Mutating a minibinder against a DUF695 domain-containing protein

The target, a DUF695 domain-containing protein from Gammaproteobacteria (possibly one domain of it): MNDWILQDFNAGEINCQIIEFKVSEISYVMLFNRIDATRDQNAIDEKAAELGLEYRENSYEIKFDLKDNFDNDNYFAPRIENFTIVEMRFLGRTVRDLIEFHYRNTNAEAYLFAAENDKLKRYYDGLAKKYSGELNFKVVDNLGEEELGYEITTPSYKS

The starting binder, a helical design of 63 residues: SRREMDKLSFELLAKLYRVSQNGEKNGLTVEEQMEEIKKEAEEKAKKIVGPVFVMLIFLEAKS

Predicted structure:
């Protein structure tokens, strides 16, 4: 049963949502950090030009991690055991569902995220191919100098 | 490096979240605690990439 709770928090101009979730009895935390155009428009314009994108005010960067890493200040530490193919498949589906959940609650225009390495890039490429048509979301990949960035645009994007 | 900045950005958000849940502490309001956390993270980021670039990256909270 997916009983996710979208927890808002604000710190000045920082606006973020956090969701705790489980996949195969492993706990995770996902953060959605709003890109604040009013805070530093020059920085946002420079980043957008670097990526060949046009940022929207209601857009979020996505990051997630194991809850144990999050709770112990050991951010993005590699998991001791390898993920199984089944775990990776369920994780991929859950991430897709979490983005949909966040979208339904925020009407976000776009989501930005990046693969840490080529292995994760291959994984995310597979997810993008599998899910790109299900929600009328559009995925743009290979963003940035390292070609590791992604943008997901939603039906709220200039529609 | 980008990995170091991604870790620092996530750490910043995690610390801000914890303050938002725990409230006032040691005579400091939530807002005062959050500002100290942002200042500390900015100083750490300067050691990674330099002062000007730090402000842009840190404030964007990159993935």

All structures and binding outcomes here are computed, not measured.

The site spans strands, loops and helices of the target. On the binder's first helix, Phe10 sits among target Leu31, Phe70, Tyr75 and Phe76, while Tyr17 lies against target Phe9 and Ile18. Around them, binder Arg2, Arg3, Asp6 and Arg18 form salt bridges with target Glu146, Glu116, Lys63 and Asp73, respectively. Each design is compared with the baseline, the best design so far, which is initially the starting binder.

1. For binding to the target, is the S63N variant an upgrade or a downgrade? Prediction: Neither; a sideways move. The binder's last residue, Ser63, only grazes target Leu112 and Phe113, and asparagine finds no lasting partner. The binder shifts, bringing its Leu13 against target Cys16, without net benefit. The baseline stays.

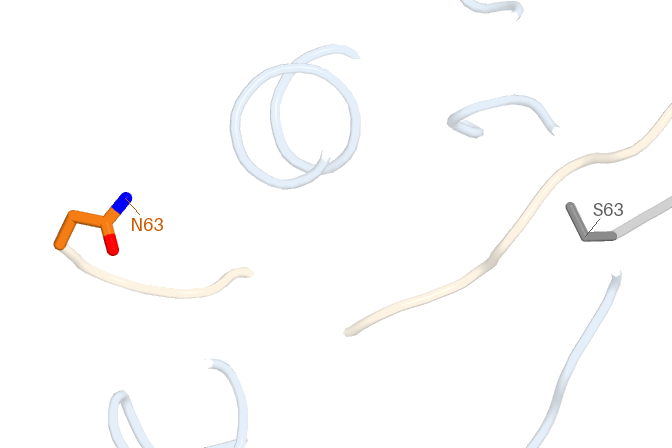
S63N, with no target residue near enough to draw; close-ups show the old side chain in gray, the new in orange and target residues in blue. Each close-up shows one of several predicted models, with close polar atoms joined by dashes; a bond that most other predictions lack is treated as absent in the text.

2. Does L56I make this binder a better binder? Prediction: No, it's about the same. Leu56, on the binder's third helix, rests against target Ala43. Isoleucine, which branches closer to the backbone, loses that contact, suggesting that it contributes little.

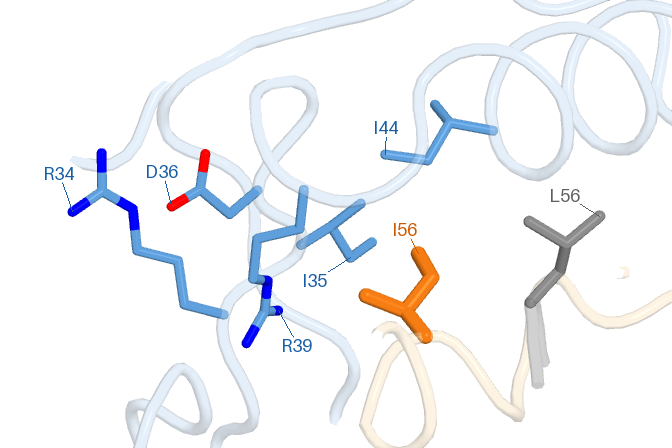
L56I, with target Ile35, Asp36, Arg39 and Ile44.

3. Is E11K harmful or helpful? Prediction: Neither, apparently. Binder Glu11 leans on target Tyr75 without forming a salt bridge, which may be why reversing its charge is tolerated. The variant cannot be placed reliably on the target, so the lysine's contacts are unknown.

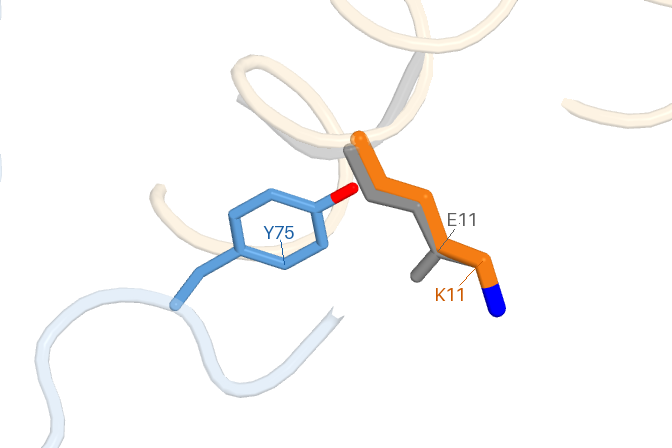
E11K beside target Tyr75.

4. Does S9P/S20Q/A61L sacrifice binding strength? Prediction: Yes, predicted strength is sacrificed. Binder Ser9 and Ser20 only brush target Lys63 and Phe9, respectively, and binder Ala61 has no stable contact. The new arrangement is uncertain. Proline lacks the backbone hydrogen that a helix uses for bonding, making S9P a plausible culprit, though it is not tested alone.

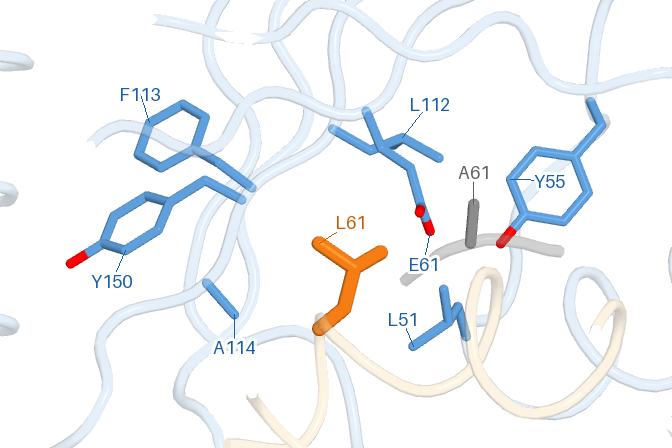
A61L laid onto the baseline pose, with target Leu51, Glu61, Leu112 and Phe113.

5. Is the F10Y variant predicted to bind the target more strongly? Prediction: No, it appears comparable. Binder Phe10 occupies a largely hydrophobic pocket that also involves target Lys63, Phe64 and Asp65. Tyrosine keeps the ring and adds a hydroxyl, but no dependable model shows where that group goes.

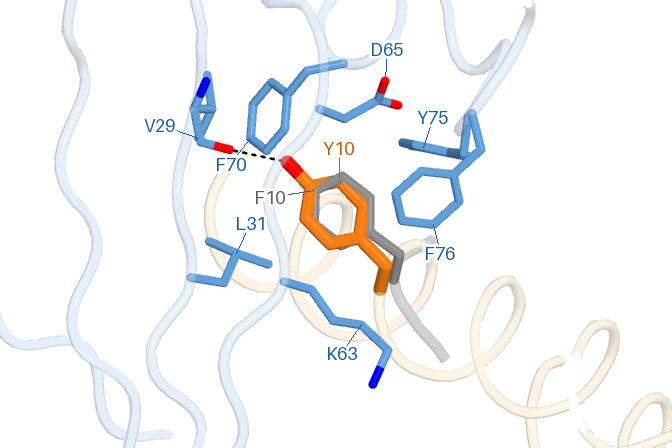
F10Y among target Leu31, Lys63, Phe70, Tyr75 and Phe76.

6. Is R2D/L13M/L16W an upgrade or a downgrade for binding? Prediction: A downgrade. Binder Arg2 pairs with target Glu146 and hydrogen-bonds to the backbone of target Ala115. Binder Leu13 touches target Leu31 and Asn33, and binder Leu16 touches target Ala11. Aspartate could repel the glutamate, or tryptophan could crowd its neighbors, but with three mutations and an uncertain pose the cause stays open.

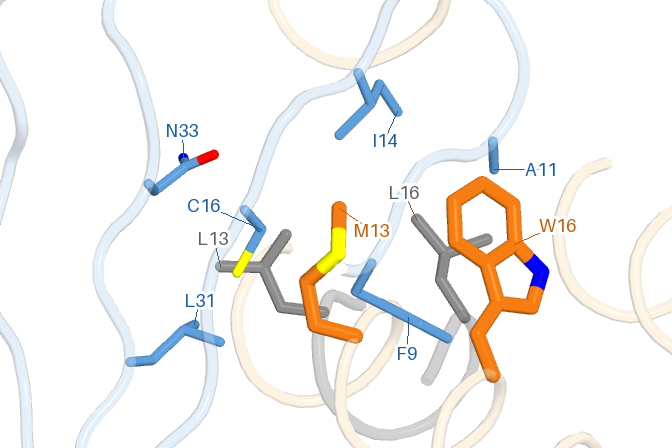
L13M and L16W, with target Phe9, Ala11, Leu31 and Asn33.

7. Does E60Y make for a better binder? Prediction: No, it's much the same. Glu60, on the binder's third helix, only skims target Asn33 and Lys47, so there may be little to lose. Where the tyrosine ring settles is unresolved.

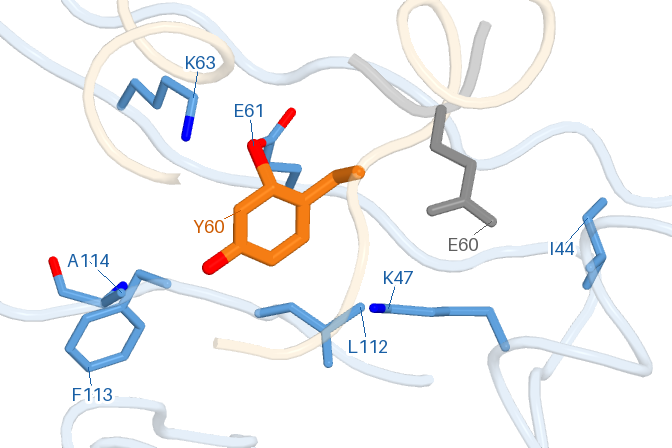
E60Y, with target Ile44, Lys47, Glu61 and Leu112.

8. Is R3K/Y17F/A61S harmful or helpful? Prediction: Apparently neither. Lysine retains the charge with which binder Arg3 pairs with target Glu116. Phenylalanine retains the ring of binder Tyr17 but not the hydroxyl that bonds to target Gln7, and binder Ala61 has no firm contact to give up. Such mild changes fit the result, although the variant's placement is unclear.

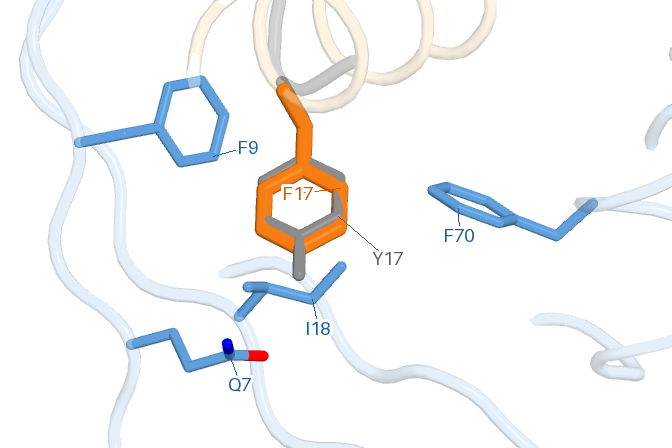
Y17F, with target Gln7, Phe9, Ile18 and Phe70.

9. Does R2K/R18D/L56E sacrifice binding strength? Prediction: Yes, computed strength falls. Binder Arg18 forms a salt bridge with target Asp73 and hydrogen bonds with target Tyr75 and the Phe70 backbone. Aspartate there would probably turn attraction into repulsion. The other mutations may disturb contacts with target Glu146 and Ala43, and no trustworthy structure helps to divide the blame.

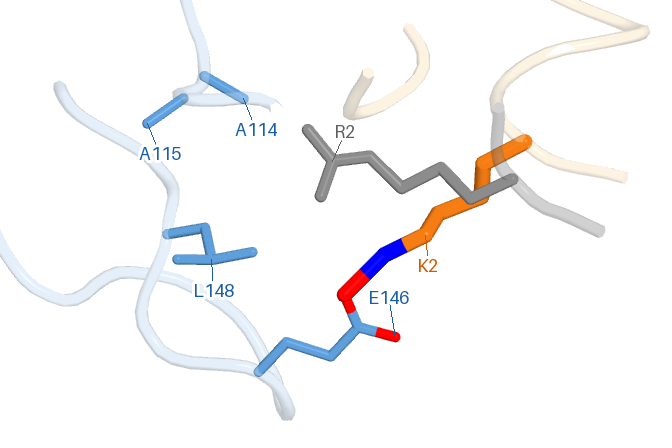
R2K, with target Ala114, Ala115, Glu146 and Leu148.

10. Is the L56S/L59K/E60Q variant predicted to bind more strongly? Prediction: No, it looks comparable. Binder position 56 lets go of target Ala43, and positions 59 and 60 lose faint contacts with target Arg39, Asn33 and Lys47. The binder moves, and its Leu16 leaves target Ala11. This stretch of the third helix seems to contribute little in this baseline.

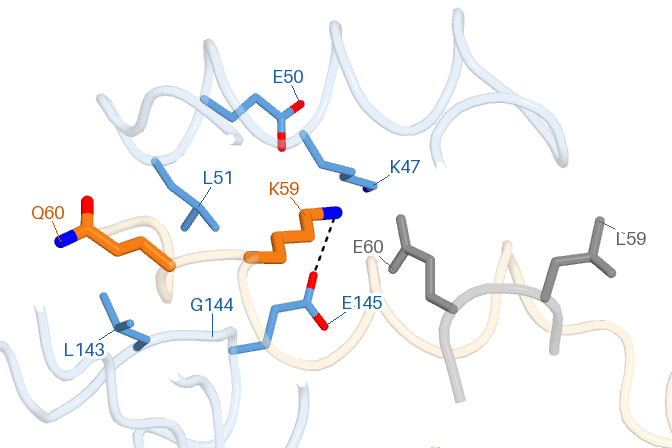
L59K and E60Q, with target Lys47, Glu50, Leu51 and Glu145.

11. For binding to the target, is L56M an upgrade or a downgrade? Prediction: Neither; a step sideways. Methionine keeps binder position 56 hydrophobic, yet the pose changes and the contact with target Ala43 lapses. As with isoleucine, the loss appears cheap. The starting binder remains the baseline.

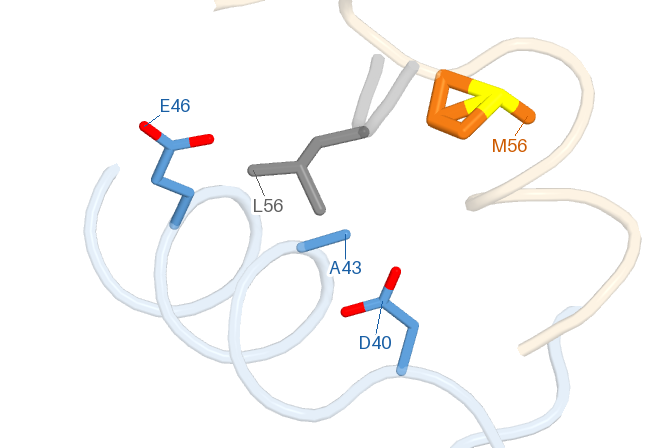
L56M, with target Asp40, Ala43 and Glu46.

12. Does F10M make this binder a better binder? Prediction: Yes, a far better one. Binder Met10 keeps the ring's contacts with target Leu31, Lys63, Phe64, Phe70, Tyr75 and Phe76, dropping Asp65. The binder resettles: its Leu13 gains target Cys16 and its Leu16 gains target Phe9, while its Arg18 loses the hydrogen bond to target Tyr75. A flexible side chain may let the helix seat better than the rigid ring of phenylalanine or tyrosine does. F10M is carried forward as the baseline.

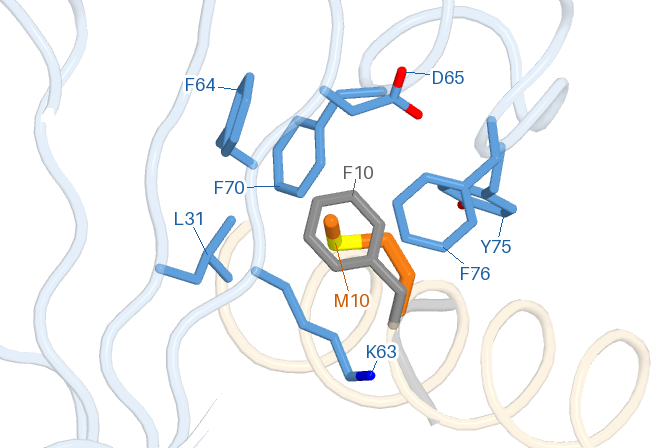
F10M among target Leu31, Lys63, Phe70, Tyr75 and Phe76.

13. Is D6E/E11M/K38R harmful or helpful? Prediction: Harmful, apparently. On the binder's second helix, Lys38 bonds to the backbone of target Ala11 and pairs with target Glu13. Arginine loses both and approaches the positive target Arg39. Binder Glu6 keeps the bridge to target Lys63 but nears the negative target Glu61, while binder Met11 still touches target Tyr75. The lost bonds and like charges may outweigh a new bridge from binder Glu42 to target Arg39 in the shifted pose.

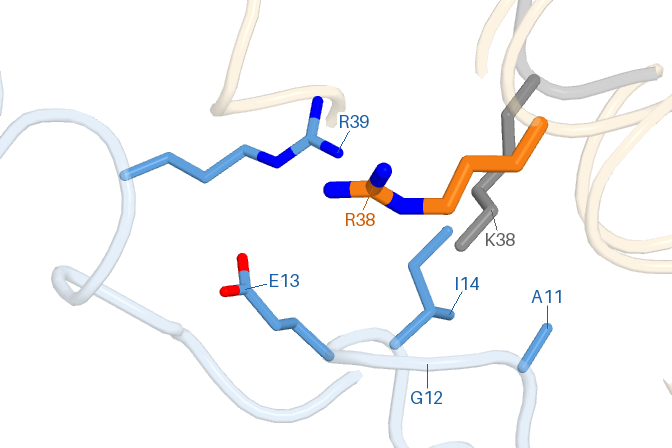
K38R, with target Ala11, Glu13, Ile14 and Arg39.

14. Does S63H sacrifice binding strength? Prediction: No, modelled strength is preserved. Neither serine nor histidine holds on to the target from the binder's tip. A change of pose brings binder Leu59 onto target Ile44, with no evident benefit.

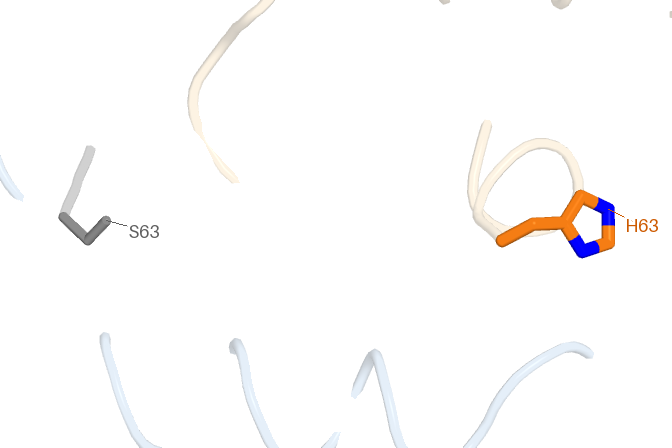
S63H, with no target residue close enough to be shown.

15. Is the M34Y variant predicted to bind the target more strongly? Prediction: No, about equally. Met34, on the binder's second helix, lies against target Asn10 and Ala11, and tyrosine does the same, so the larger ring finds no new partner. The binder shifts, and its Met55 loses target Ile44.

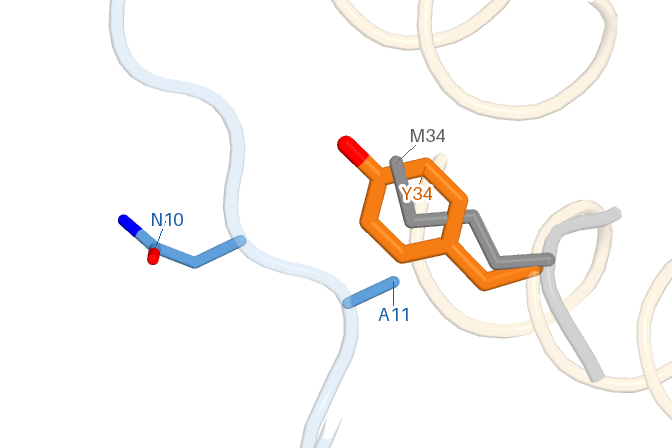
M34Y beside target Asn10 and Ala11.

16. Is the D6S variant an upgrade or a downgrade? Prediction: Neither; a sideways move. Binder position 6 trades its salt bridge with target Lys63 for a hydrogen bond to target Glu116, which in turn loses its bridge to binder Arg3. These charge pairs seem replaceable, perhaps because water competes for them.

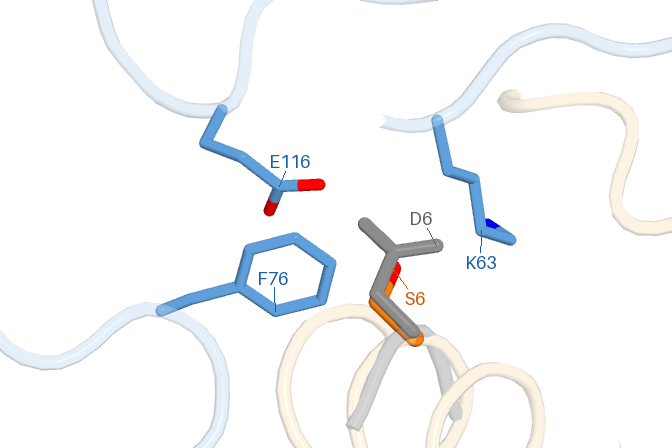
D6S, with target Lys63, Phe76 and Glu116.

17. Does M34F/L56E/A61L improve this binder? Prediction: No, it's essentially no different. Binder Phe34 keeps the contacts with target Asn10 and Ala11 as the pose moves. Binder Leu56 touches target Lys47 in this baseline, but glutamate makes no lasting contact despite its complementary charge. Position 61 stays unengaged. The baseline still carries only F10M.

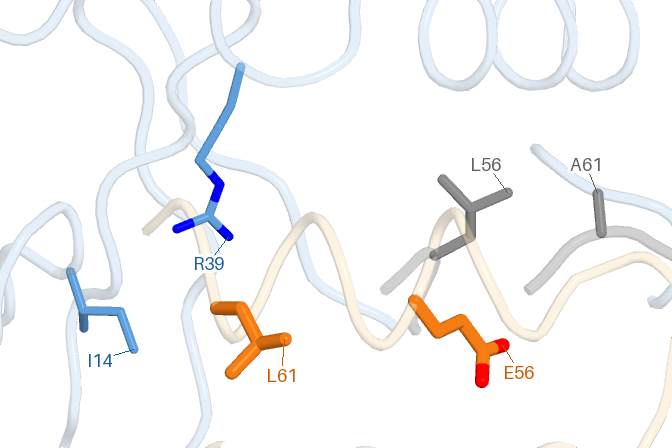
L56E and A61L, with target Ile14 and Arg39.

18. Is Y17F/M55E/K62L harmful or helpful? Prediction: Very helpful, apparently. Binder Lys62 has no stable contact in the baseline, whereas leucine nestles against target Leu51, Glu61, Leu112 and Phe113, a mostly hydrophobic patch. Binder position 55 leaves target Asp40 and Ile44 and, as glutamate, bridges to target Arg39, though close to the acidic target Glu13 and Asp36. Binder Phe17 keeps its ring contacts but loses the hydrogen bond to target Gln7. Binder Glu42 and Phe53 also engage target Arg39, and binder Ser9 bonds to target Lys63. This design alone cannot apportion the credit, and all three mutations join the baseline.

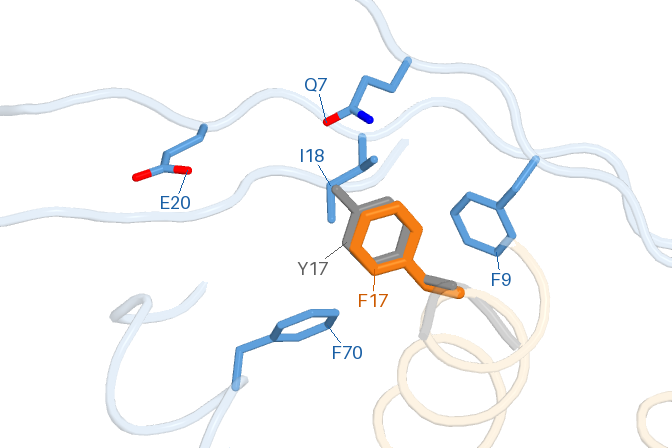
Y17F, with target Gln7, Phe9, Ile18, Glu20 and Phe70.

19. Does F17Y sacrifice binding strength? Prediction: No, expected strength is preserved. Restoring binder Tyr17 restores the hydrogen bond to target Gln7, and the ring still lies against target Phe9, Ile18 and Phe70. The hydroxyl thus seems optional, which points to M55E, K62L or both as the source of the preceding gain. The baseline keeps Phe17.

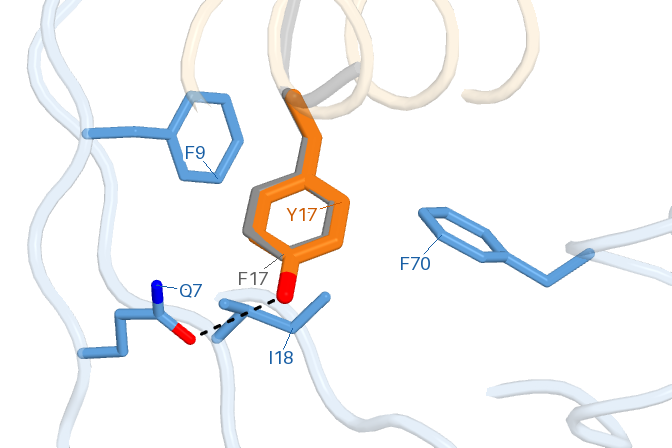
F17Y, with target Gln7, Phe9, Ile18 and Phe70.

The best design overall, predicted to bind far better than the start, carries F10M/Y17F/M55E/K62L: SRREMDKLSMELLAKLFRVSQNGEKNGLTVEEQMEEIKKEAEEKAKKIVGPVFVELIFLEALS

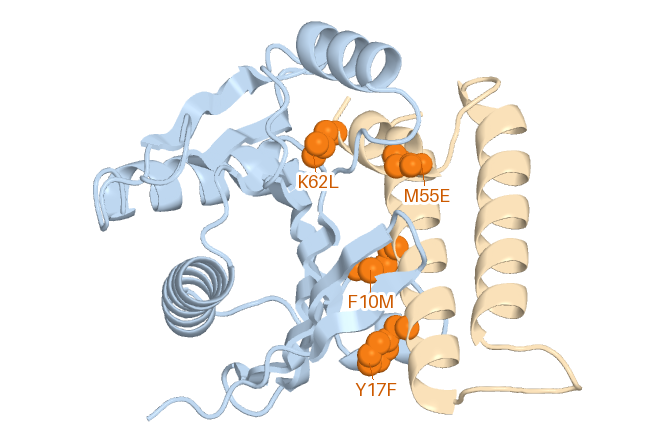
The whole final complex, with the target in pale blue, the binder in pale orange and side chains that differ from the start as orange spheres.

What does this target want from a binder? The predictions favor a hydrophobic face on the first helix. The clearest preference is methionine over phenylalanine or tyrosine at binder position 10, in the pocket of target Leu31, Phe70, Tyr75 and Phe76. Binder Leu13 and Leu16 extend that face, and either phenylalanine or tyrosine serves at 17. On the third helix, the predictions favor leucine at 62, against target Leu51, Leu112 and Phe113, together with glutamate at 55, beside target Arg39, although their separate contributions are unknown.

Around this core, the favored design keeps binder Arg2, Arg18 and Lys38 opposite target Glu146, Asp73 and Glu13. Binder positions 34, 56 and 63 tolerate substitutions without predicted gain. The predictions disfavor designs with acidic residues at binder position 2 or 18, proline within the first helix, tryptophan at 16, or longer charged side chains at 6 and 38. Each of those warnings is an inference from mutations made in combination.